# Tuning a nanobody against a NadR/Ttd14 AAA domain

The target is a NadR/Ttd14 AAA domain-containing protein from Flavobacteriaceae.

Target sequence: MNTIIGLRGKGGSGKTTTIGKLFELLEKNGYEIQSSSFGKIGIDFKAILIKKNIKIGLSSWGDSYDLVFNALKELMDDECMICVCACRTYDRINPGTNAAITQFTNYKHKFIEKTVANNTITIDEASSKDADVLFAEIEKLFKI

Starting nanobody, numbered sequentially along the chain: EVQLVESGGGLVQAGGSLRLSCVASGISIKHKILAWYRQPPGNERDWVATIMGTATAYADSVKGRFTVSRDNAKNTLYLQMNSLEPEDTATYYCWDIVNDIWGQGTLVTVSS

All structures and outcomes here are computed predictions, not measurements.

## I33V + M52Y + G53L

The binder's I33 (CDR1) rests on target F23 and F45. In CDR2, M52 lies against target F23, I33, F38 and F45, while G53 grazes F23, E27 and I33. Is I33V + M52Y + G53L predicted to hurt binding?

Yes, badly. The candidate has no reliable pose, so its contacts are unknown. Tyrosine and leucine may crowd this hydrophobic patch, but no single mutation can be blamed.

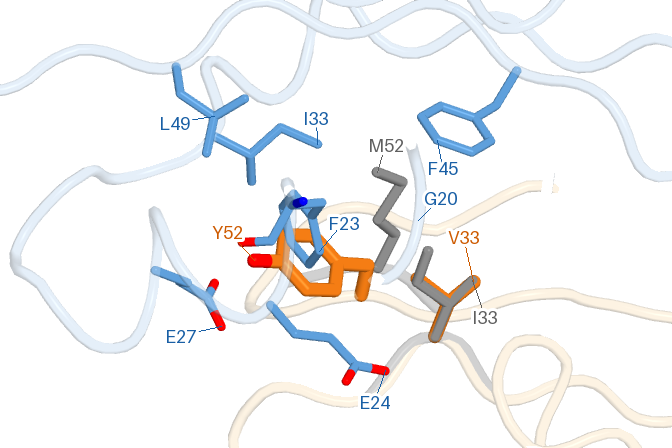
M52Y and I33V laid onto the earlier design's pose near target F23, I33 and F45, with old side chains gray, new ones orange and target residues blue. These views use one predicted model apiece and draw its polar contacts as dashes; the description keeps to bonds found in a majority of the models.

## M52L + D100N

Binder M52 sits among target F23, I33, F38 and F45, while D100 in CDR3 has no lasting contact. Is M52L + D100N likely to make the binder stickier?

No, likely far less sticky. Yet leucine keeps methionine's partners, N100 still has no steady partner, and binder I33 gains contacts with target G20 and E24. The contacts do not explain the drop.

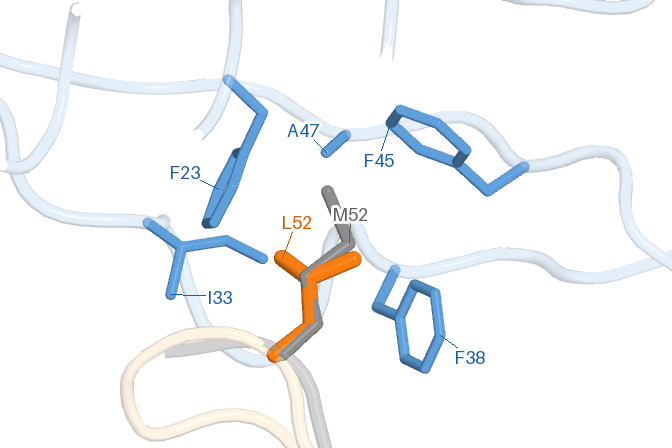
M52L beside target F23, I33, F38 and F45.

## A55F

Binder A55 in CDR2 nestles against target loop residues I33, S35 and F38. What is the predicted net effect of A55F on binding?

A large net loss, with no dependable pose. Since this mutation comes alone, the rigid aromatic ring is the likely problem: it may not fit against the loop.

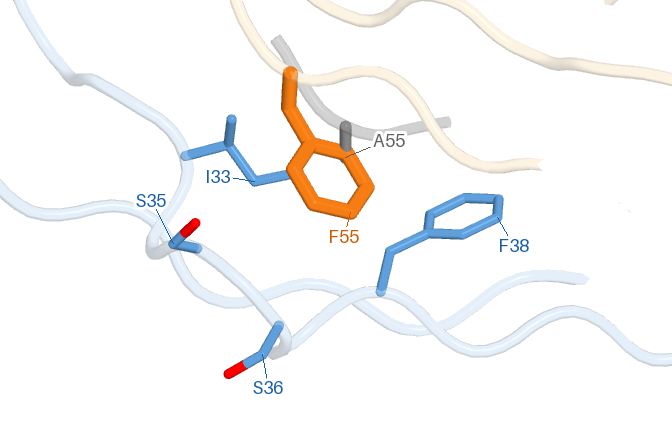
A55F beside target I33, S35, S36 and F38.

## A57G

The methyl group of binder A57, also in CDR2, leans on target F38. How does A57G alter predicted recognition of the target?

Recognition is about the same, and the starting design is kept. Glycine only brushes F38, binder M52 gains target A47, and binder T54 loses its hydrogen bond to S35. The methyl appears dispensable.

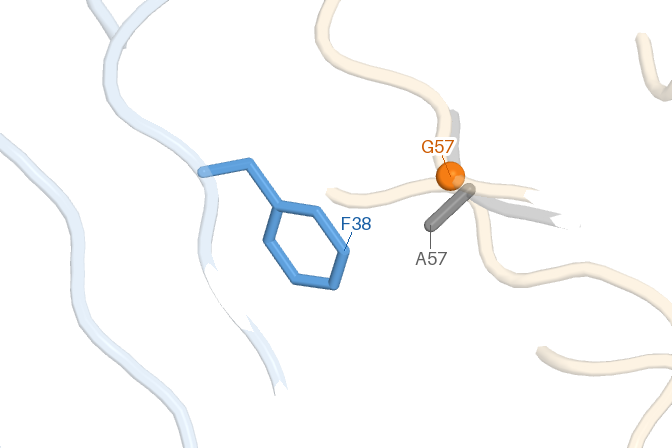
A57G beside target F38.

## K32V + T50V + T54S

Binder K32 in CDR1 grazes target E24. In CDR2, T50 rests on F38 and K40, and T54 hydrogen-bonds to S35. Is K32V + T50V + T54S expected to retain less affinity than the best design so far?

Yes, far less is predicted. V32 and V50 keep the same neighbours, while S54 only skims target I33 and S35. Losing a positive charge near E24 or a hydroxyl near K40 could matter. The missing S35 bond seems insufficient, since A57G loses it harmlessly.

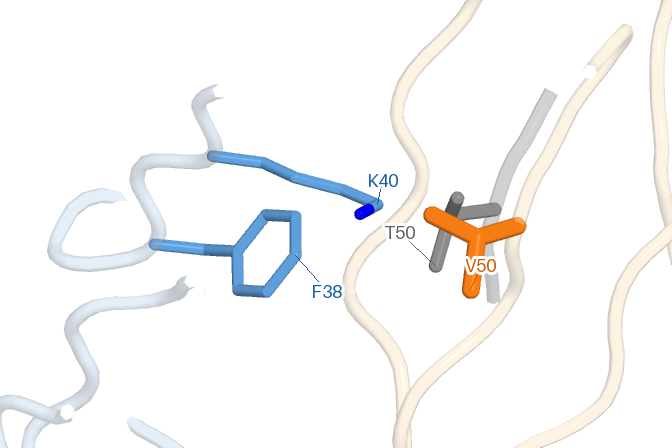
T50V beside target F38 and K40.

## A55E + I97L

Binder A55 touches target I33, S35 and F38, whereas I97 in CDR3 has no consistent partner. Could A55E + I97L give a tighter hold?

No, the predicted hold is looser. Glutamate keeps alanine's contacts and hydrogen-bonds to the backbone of target S36, while L97 just reaches T16 and I43. Binder K32 gains a salt bridge with E24, and T54 loses its S35 bond. These mostly attractive changes leave the loss unexplained.

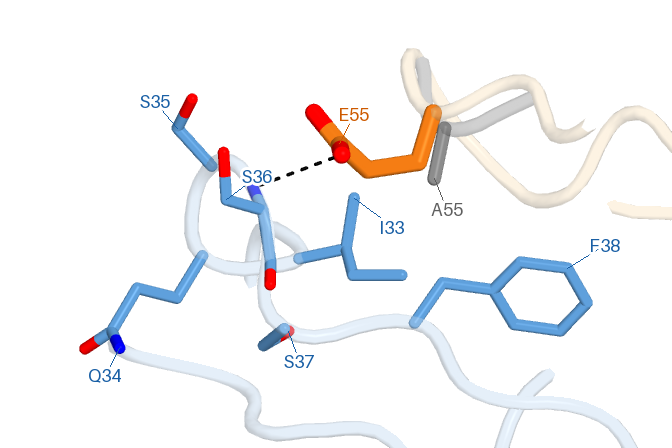
A55E beside the target loop from I33 to F38.

## A57S

Binder A57 lies against the ring of target F38. Does A57S hurt binding in the prediction?

Yes, it does. Serine makes only glancing contact with target F38, G39 and K40, and the other shifts match those of A57G. Since glycine is tolerated, the likely cost is placing a hydroxyl beside the ring without a hydrogen-bond partner.

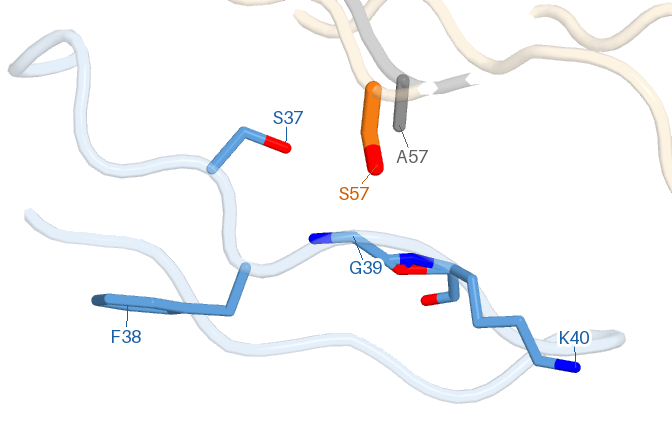
A57S beside target F38, G39 and K40.

## H31Y + A57Y

Binder H31 in CDR1 lies along target helix residues E27 and K28, hydrogen-bonding to E27. Binder A57 touches F38. Is H31Y + A57Y likely to make the binder stickier?

No, likely much less sticky. Y31 keeps the packing but loses the hydrogen bond. Y57 bonds to target S36 and covers S36, S37 and F38, yet binder M52 and A55 both leave target I33. The larger residues may be displacing CDR2.

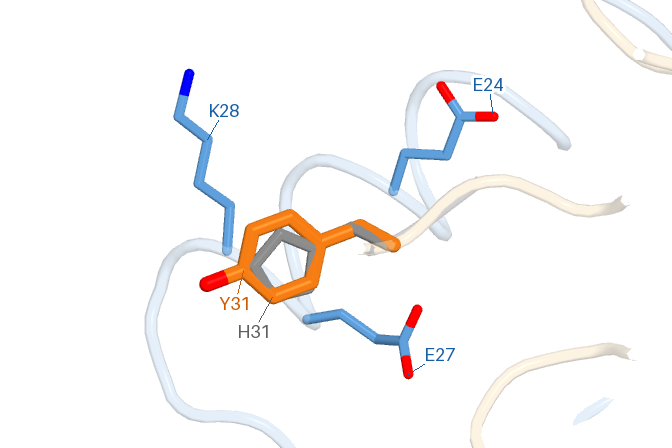
H31Y beside target E24, E27 and K28.

## A57Y

Here binder H31 stays, and only A57, the neighbour of target F38, changes. What net effect on binding is predicted for A57Y?

A large net loss. Tyrosine again bonds to target S36, but binder A55 loses S35 and F38, and T54 loses its S35 bond. The ring probably pushes its neighbours off the loop. A57Y is therefore damaging by itself, leaving the effect of H31Y uncertain.

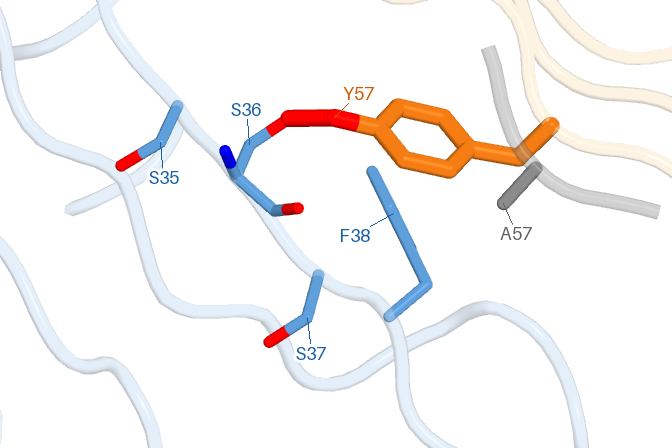
A57Y beside target S35, S36, S37 and F38.

## I97L + V98G

In the binder's CDR3, I97 has no stable contact, and V98 sits on target helix residues G20, K21 and E24. How does I97L + V98G alter modelled recognition?

Recognition improves, making this the best design so far. L97 settles on target T16 and F45, and the G98 backbone hydrogen-bonds to K21. The K32 salt bridge with E24 also appears, though it occurs in weaker candidates too. With V98 present, L97 hardly reached the target, so glycine may let the loop move closer.

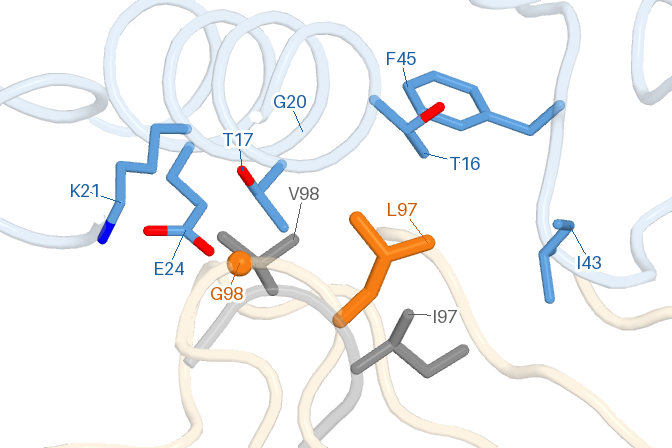
V98G and I97L beside target T16, G20, K21, E24 and F45.

## N99T

With I97L + V98G in place, binder N99 in CDR3 hydrogen-bonds to target K21. Is the N99T variant predicted to retain less affinity than the best design so far?

No, it is predicted to hold more, and N99T is carried forward. Threonine gives up the bond and only brushes target K21 and D124, so the contacts do not account for the gain. Its branched side chain might favor a useful loop shape.

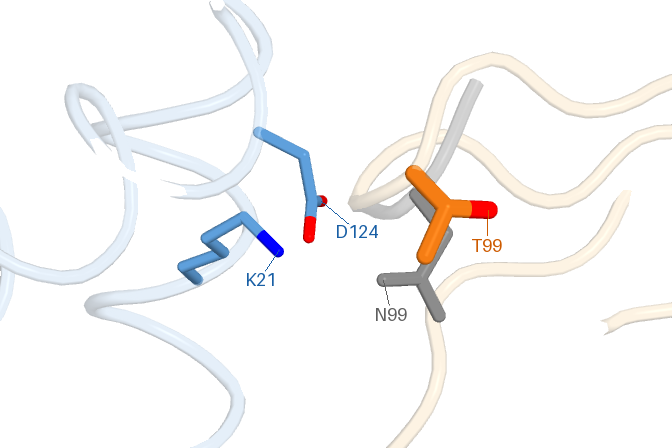
N99T beside target K21 and D124.

## M52L + A55E + A57G

Binder M52 now contacts target F23, I33, F38, F45 and A47, while A55 touches I33 and S35, and A57 touches F38. Could M52L + A55E + A57G tighten the hold?

Yes, a tighter hold is predicted, and all three mutations are kept. L52 retains target F23, I33 and F38, E55 adds a bond to the S36 backbone, and G57 grazes F38. In the binder's framework, W47 gains F38 while Y37 loses a bond to K40.

M52L and A55E each appeared in a weaker candidate, and A57G alone was neutral. The gain probably depends on their combination or on the altered CDR3.

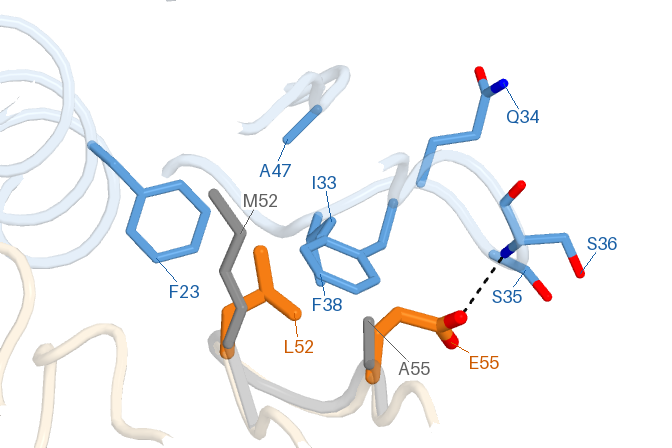
M52L and A55E beside target F23, I33, S35, S36 and F38.

## I33P + G53Y + T54N

Binder I33 rests on target F23 and F45. G53 skims target F23, E27 and I33, and T54 now only grazes that same isoleucine. Is I33P + G53Y + T54N expected to hurt binding?

Yes, severely, and no trustworthy pose emerges. Proline may distort CDR1, or tyrosine may lack room at 53. The earlier candidate that changed both positions also lost its pose, but neither is tested alone.

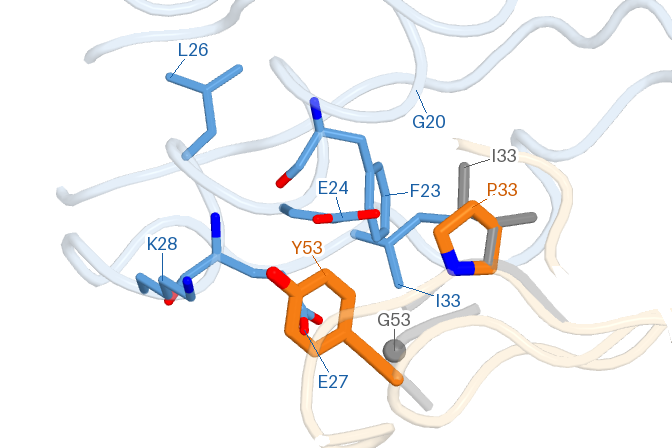
I33P and G53Y laid onto the earlier design's pose near target F23, E24, E27 and I33.

## K32N + L52Y + D100G

Binder K32 forms a salt bridge with target E24, L52 lies against target F23, I33 and F38, and D100 brushes T17. Is K32N + L52Y + D100G likely to make the binder stickier?

No, likely far less sticky, with no reliable pose. Asparagine cannot form the salt bridge, and both candidates with Y52 lose their pose, suggesting crowding. The individual effects remain unresolved.

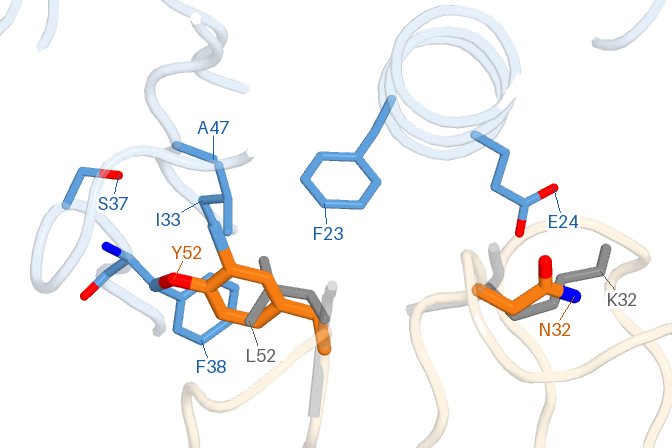
L52Y and K32N beside target F23, E24, I33 and F38.

## L52T + E55D

Binder L52 contacts target F23, I33 and F38, while E55 rests on I33 and S35 and bonds to the S36 backbone. What is the predicted net effect of L52T + E55D on binding?

A large net loss. Aspartate preserves glutamate's contacts, but T52 no longer reaches target I33. Binder H31 leaves E24 and W47 leaves F38, although binder I33 and Y37 gain contacts. Small, polar threonine probably fills the hydrophobic patch poorly, though E55D may contribute.

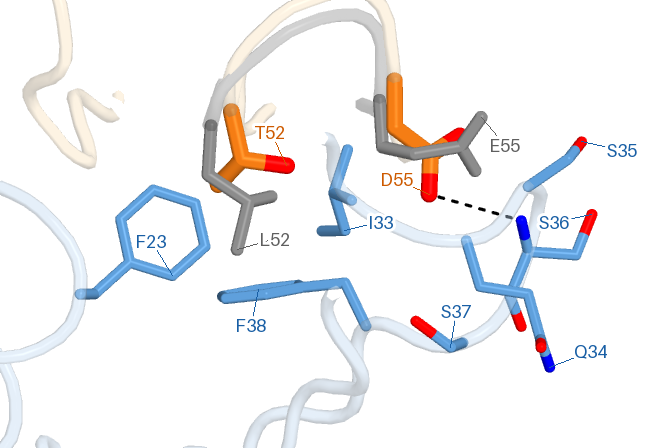
E55D and L52T beside target F23, I33, S35, S36 and F38.

## What this target wants from a binder

The best design overall carries M52L + A55E + A57G + I97L + V98G + N99T. It has a confidently modelled interface and is predicted to bind far better than the start.

Final sequence: EVQLVESGGGLVQAGGSLRLSCVASGISIKHKILAWYRQPPGNERDWVATILGTETGYADSVKGRFTVSRDNAKNTLYLQMNSLEPEDTATYYCWDLGTDIWGQGTLVTVSS

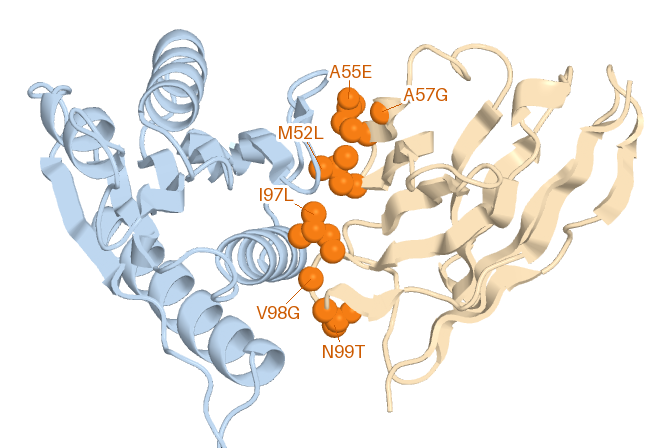
The final complex, with the target pale blue, the binder pale orange and side chains that differ from the start as orange spheres.

The predictions favor a hydrophobic centre, with binder I33, L52 and L97 covering target F23, I33, F38, F45 and T16. Position 52 suits a medium-sized nonpolar residue such as leucine or methionine. Binder W47 and T50 add packing on F38, and W95 rests on I43.

Around that centre, the favored design has polar partners: binder H31 for target E27, K32 for E24, and E55 for the S36 backbone. The advantage of L52 and E55 appears only with G57 and the altered CDR3. In that loop, the predictions prefer glycine at 98 alongside L97, and threonine at 99.

They favor glycine or alanine at binder position 57, and argue against serine or tyrosine there and phenylalanine at 55. Less certainly, they disfavor tyrosine or threonine at 52, bulk at 53, and replacing I33, K32 or D100, all tested only in combinations. An added hydrogen bond alone does not assure better predicted binding, so judge each mutation together with its neighbours.